Target, a plasmid stabilization protein from Planctomycetota: MTYTVVWKPAAEDELARMWTDAADRAAVTAAANDIDRLLGSSPHDQGESRSGAVRVMFLHPLGVFFHTEDEDRIVSVLRVWRVT

Starting binder, a nanobody numbered sequentially along its chain: QVQLQESGGGLVQAGGSLRLSCAASGRTSDIVRMGWFRQAPGKEREFVAAISLLFTFTNYADSVKGRFTISRDNAKNTVYLQMNSLKPEDTAVYYCAARVLGEPLDYYRYWGQGTQVTVSS

All structures and binding effects here are computed, not measured.

## Mutant 1

Q: Does the binder replacement Phe55Trp confer improved recognition of the target?

A: No; predicted recognition is essentially unaffected, so the starting design remains the parent. Phe55, in CDR2, rests against the target's helical residues Leu15, Trp19, Thr29 and Ala32. This largely nonpolar patch may tolerate a bigger ring, but the mutant cannot be placed reliably.

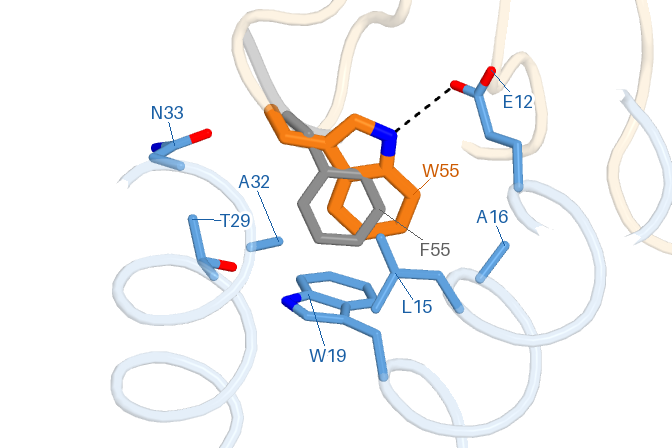
Phe55Trp near target Leu15, Trp19 and Ala32, with the old side chain gray, the new orange and target residues blue. These views use one predicted model apiece and draw its polar contacts as dashes; some don't hold up in repeat predictions, and the text doesn't count them.

## Mutant 2

Q: Does Phe57His improve binding to the target?

A: No, it makes predicted binding worse. Phe57, also in CDR2, lies against target Trp7, Leu15, Ala32 and Asp36. The mutant's pose is uncertain, but a smaller, polar ring probably covers this mostly hydrophobic site less well.

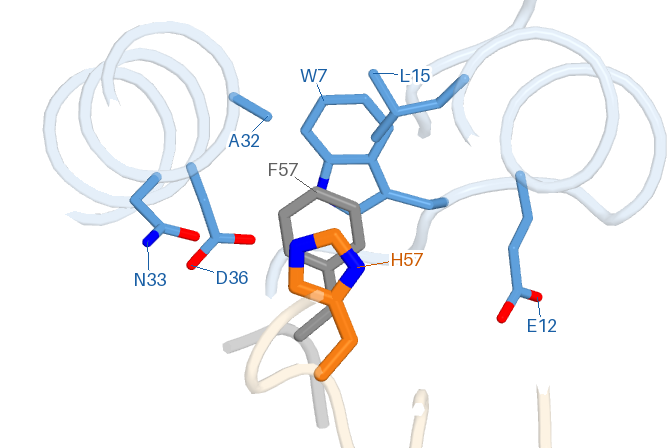
Phe57His near target Trp7, Leu15 and Asp36.

## Mutant 3

Q: Rank Thr56Glu plus Phe57Leu against the parent: which binds more strongly?

A: The parent is predicted to. Its CDR2 Thr56 packs against and hydrogen-bonds to target Asn33. Glutamate could disturb those bonds, while leucine removes the ring at 57. No dependable pose emerges, and the two effects cannot be separated.

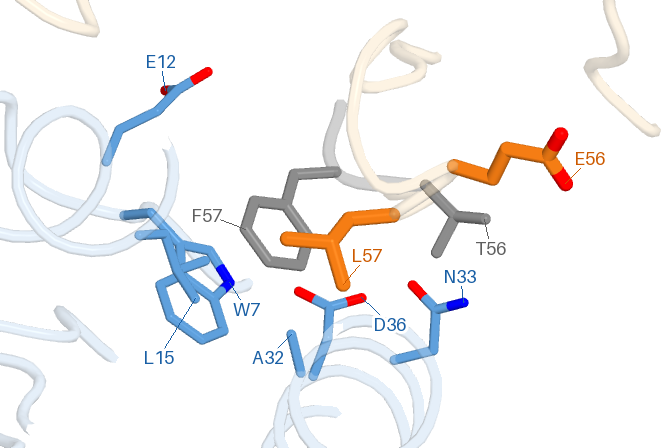
Thr56Glu and Phe57Leu near target Trp7, Asn33 and Asp36.

## Mutant 4

Q: Does Leu101Asp represent an improvement in binding?

A: No, a predicted regression. Leu101, in CDR3, contacts target Ala16. The new contacts are unresolved, but aspartate would put a negative charge by a nonpolar spot, close to the target's acidic Asp13.

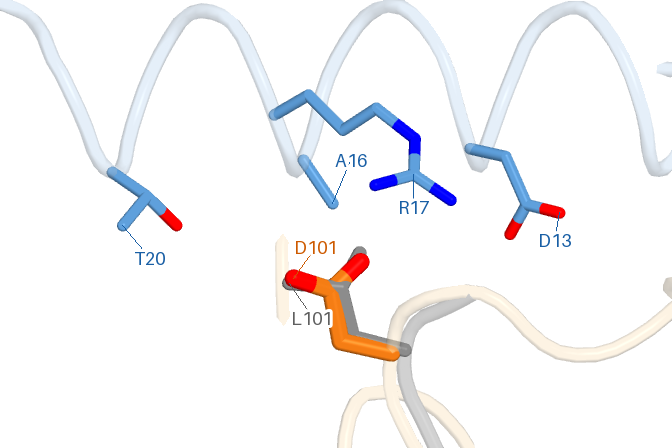
Leu101Asp, laid onto the parent's pose, near target Asp13 and Ala16.

## Mutant 5

Q: True or false: relative to the parent, Phe55Asn would favor binding.

A: False; it is expected to disfavor binding. The mutant has no trustworthy pose. Since tryptophan is tolerated here and small, polar asparagine is not, the patch around target Leu15 and Trp19 seems to need a large hydrophobic partner.

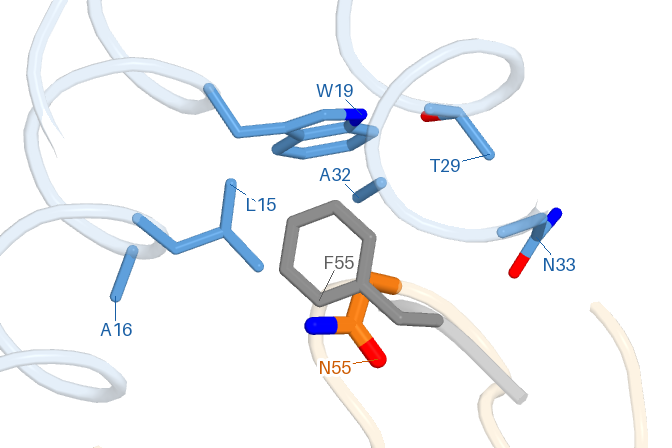
Phe55Asn near target Leu15, Trp19 and Ala32.

## Mutant 6

Q: Does Gly102Tyr confer improved recognition of the target?

A: No; modelled recognition is about the same, and the parent stays. Gly102, in CDR3, only grazes target Arg17. Tyrosine offers more surface, but with the pose uncertain, nothing shows that it finds a partner.

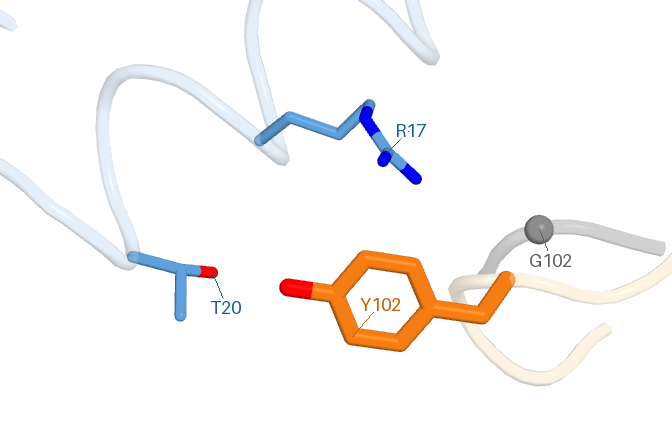
Gly102Tyr near target Arg17 and Thr20.

## Mutant 7

Q: Does Phe57Val improve binding to the target?

A: No, computed binding worsens. The mutant's placement is doubtful, but valine is probably too short to span target Trp7, Leu15 and Ala32 as phenylalanine does. Hydrophobic character alone seems insufficient here.

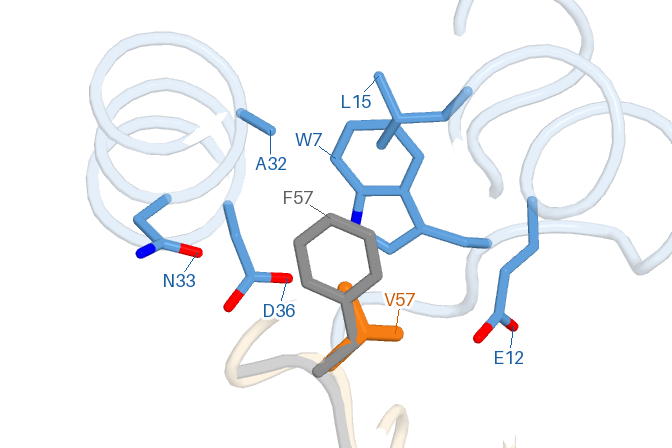
Phe57Val, laid onto the parent's pose, near target Trp7, Leu15 and Ala32.

## Mutant 8

Q: Rank Leu101Ile against the parent: which binds more strongly?

A: Neither; they look equivalent in the prediction, so Leu101 stays. Isoleucine has similar size and hydrophobicity and could plausibly meet target Ala16 too, though its contacts are not established.

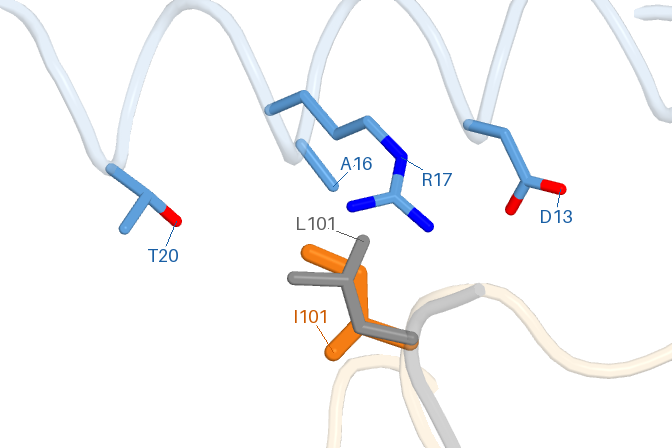
Leu101Ile near target Asp13, Ala16 and Arg17.

## Mutant 9

Q: Does Arg33Asn plus Arg99Lys represent an improvement in binding?

A: No, a computed regression. Arg33 in CDR1 forms a salt bridge with target Glu12, and Arg99 in CDR3 with target Asp13. Asparagine removes a charge, and lysine offers fewer hydrogen-bond donors than arginine. Either could matter, and there is no reliable pose to consult.

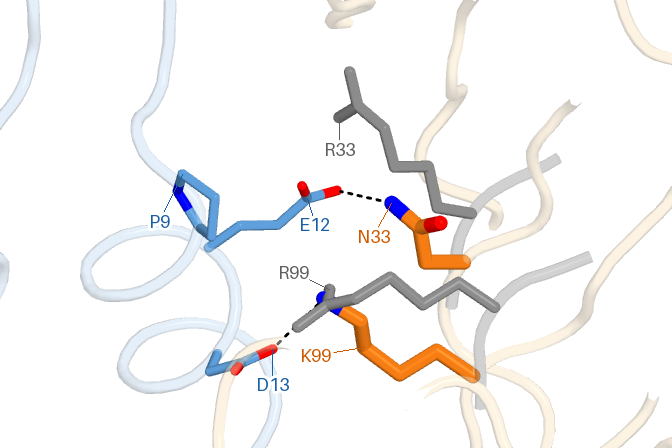
Arg33Asn and Arg99Lys near target Glu12 and Asp13.

## Mutant 10

Q: True or false: relative to the parent, Thr56Gly plus Leu105Glu would favor binding.

A: True, by a large predicted margin; this mutant becomes the parent. In CDR3, Leu105 lay against target Pro9 and Ala10. Glu105 keeps the Pro9 contact and adds a salt bridge to Lys8, in a target loop. Gly56 gives up threonine's hydrogen bonds to target Asn33 and makes no lasting contact.

Elsewhere, binder Val32 and Arg33 now pack against target Glu12, and binder Phe57 against target Asn33, while binder Leu101 leaves target Ala16. The new charge pair and a more flexible CDR2 could both help, but neither replacement is isolated.

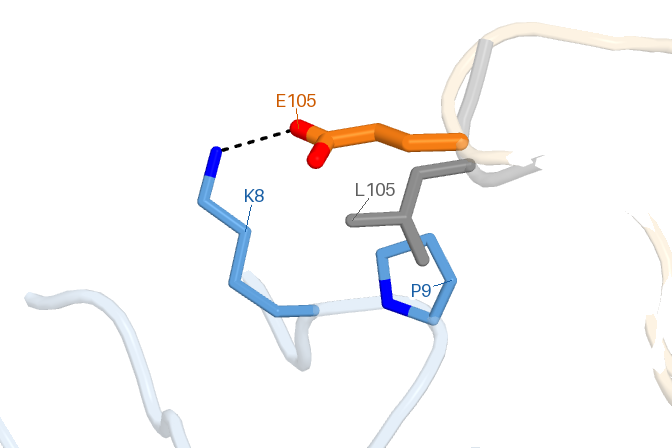
Leu105Glu near target Lys8 and Pro9, with the old binder laid onto the new pose.

## Mutant 11

Q: Does Asn59Leu confer improved recognition of the target?

A: Yes, predicted recognition improves, and Leu59 is carried forward. Asn59, in CDR2, hydrogen-bonds to the backbone of target Val5; leucine instead leans on Val6, in a target strand. Nonpolar contact may be worth more here than a hydrogen bond that competes with water.

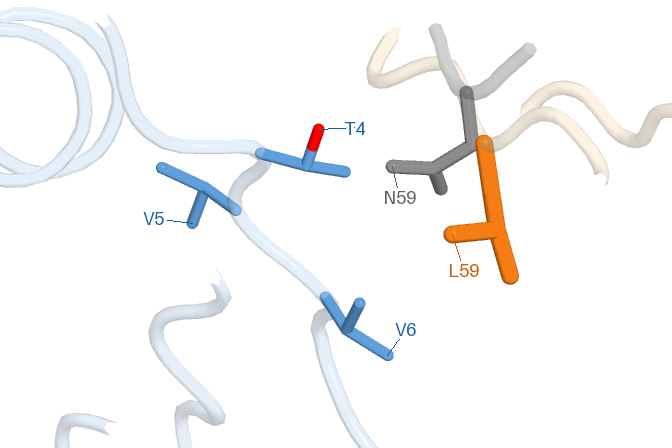
Asn59Leu near target Thr4, Val5 and Val6.

## Mutant 12

Q: Does Leu101Pro improve binding to the target?

A: Yes, predicted binding improves, and Pro101 joins the parent. Leu101 by now lies against target Asp13 and Arg17, whereas proline merely brushes Asp13. The contacts do not explain the gain; proline may steady CDR3 in a useful shape.

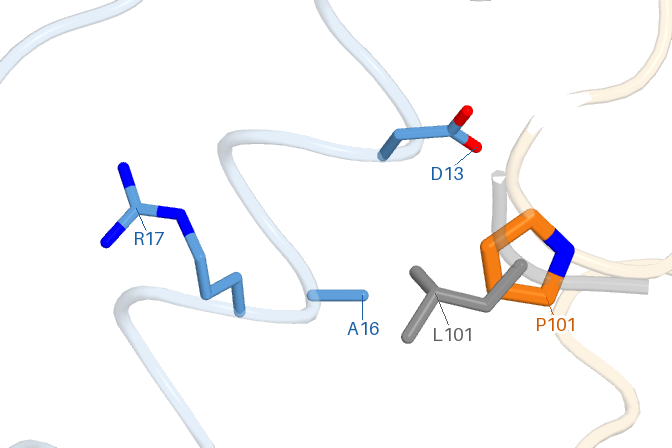
Leu101Pro near target Asp13, Ala16 and Arg17.

## Mutant 13

Q: Rank Leu54Tyr against the parent: which binds more strongly?

A: The parent binds more strongly in the model and is retained. At this CDR2 position, both leucine and tyrosine contact target Ala16 and Trp19, so the contacts leave the decline unexplained.

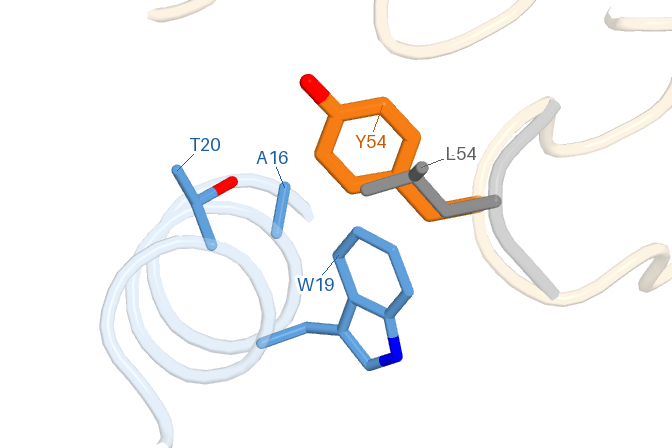
Leu54Tyr near target Ala16 and Trp19.

## Mutant 14

Q: Does combining Leu59Asn, Pro101Leu and Glu105Leu represent an improvement in binding?

A: No, a large predicted regression. Leu105 returns to target Pro9 and Ala10 but cannot form the Lys8 salt bridge. Leu101 regains its packing against target Asp13 and Arg17. Position 59 makes only glancing contacts, with target Thr4 and Val6 before and Val6 and Glu12 after.

Binder Val32 also loses target Glu12, and binder Arg99 loses its Pro9 contact and a salt bridge to Glu12. Gly56 is still present, so it cannot sustain the gains alone, but no single reversal can be blamed.

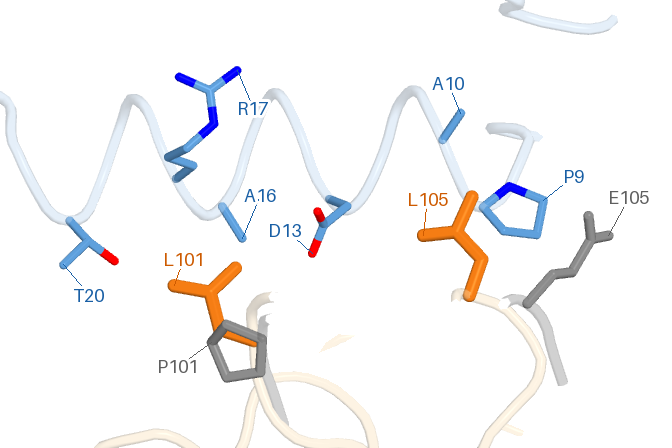
Glu105Leu and Pro101Leu near target Pro9, Ala10, Asp13 and Arg17, with the old binder laid onto the new pose.

## Mutant 15

Q: True or false: relative to the parent, Ser52Asn, Leu54Tyr and Val100Ala together would favor binding.

A: True, according to the prediction; all three are carried forward. In CDR2, Ser52 hardly reaches target Glu12, while the longer Asn52 hydrogen-bonds to it. Tyr54 keeps leucine's partners, target Ala16 and Trp19. CDR3 position 100 has no persistent target contact either way. Binder Phe55 gains target Val28, and binder Phe57 loses target Asn33.

Leu54Tyr alone scored worse, so the benefit probably comes from the other replacements or from the combination. The new hydrogen bond is a plausible contributor.

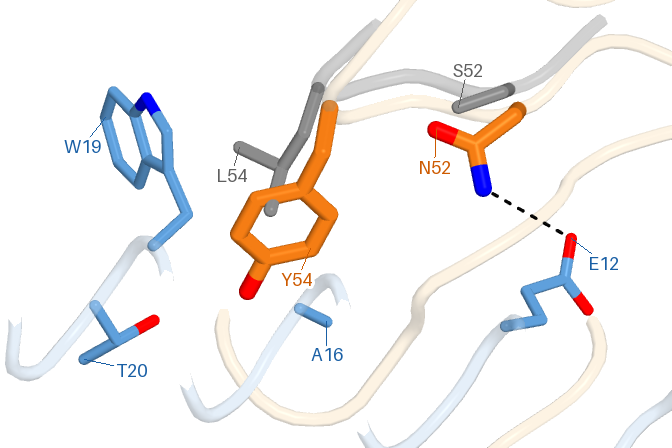
Ser52Asn and Leu54Tyr near target Glu12, Ala16 and Trp19.

## Mutant 16

Q: Does Tyr54Asn confer improved recognition of the target?

A: No, predicted recognition worsens, so Tyr54 stays. Asparagine still touches target Trp19 but loses Ala16, although binder Phe57 regains target Asn33. A small, polar side chain probably covers this nonpolar stretch of helix too poorly.

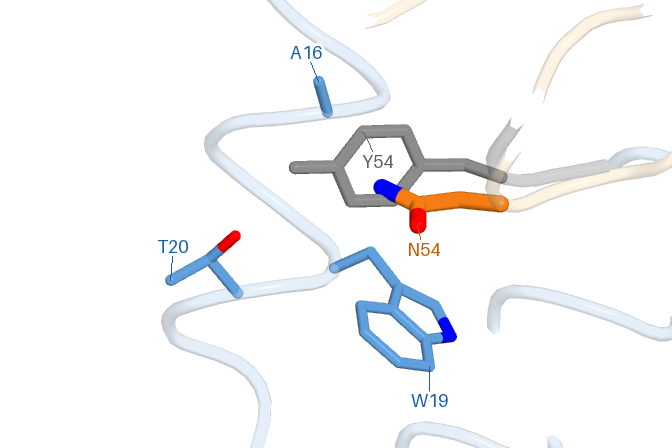
Tyr54Asn near target Ala16 and Trp19.

## What the target wants

The best design is mutant 15, with a confidently modelled interface and far better predicted binding than the start. It carries Ser52Asn, Leu54Tyr, Thr56Gly, Asn59Leu, Val100Ala, Leu101Pro and Leu105Glu.

Final binder: QVQLQESGGGLVQAGGSLRLSCAASGRTSDIVRMGWFRQAPGKEREFVAAINLYFGFTLYADSVKGRFTISRDNAKNTVYLQMNSLKPEDTAVYYCAARAPGEPEDYYRYWGQGTQVTVSS

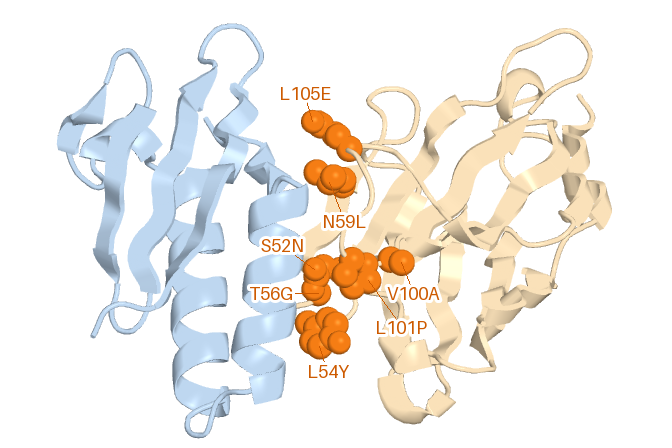
The final complex, with the target pale blue, the binder pale orange and side chains that differ from the start as orange spheres.

The predictions favor a hydrophobic CDR2 face: a large aromatic at 55 against target Leu15, Trp19, Val28, Thr29 and Ala32, phenylalanine at 57 against target Trp7, Leu15 and Ala32, and leucine or, in the final combination, tyrosine at 54 over target Ala16 and Trp19.

Around that face, they favor complementary charges and hydrogen bonds. Binder Arg33, Arg99 and Asn52 engage target Glu12, binder Arg99 and the Gly102 backbone meet target Asp13, and binder Glu105 pairs with target Lys8. Framework Lys65 also hydrogen-bonds to target Thr4. Leucine at 59 and proline at 101 each improve predicted binding, while Gly56 and Ala100 are supported only in combination.

The predictions argue against asparagine at 54 or 55, smaller side chains at 57, aspartate at 101, replacing both arginines together, and jointly reverting positions 59, 101 and 105.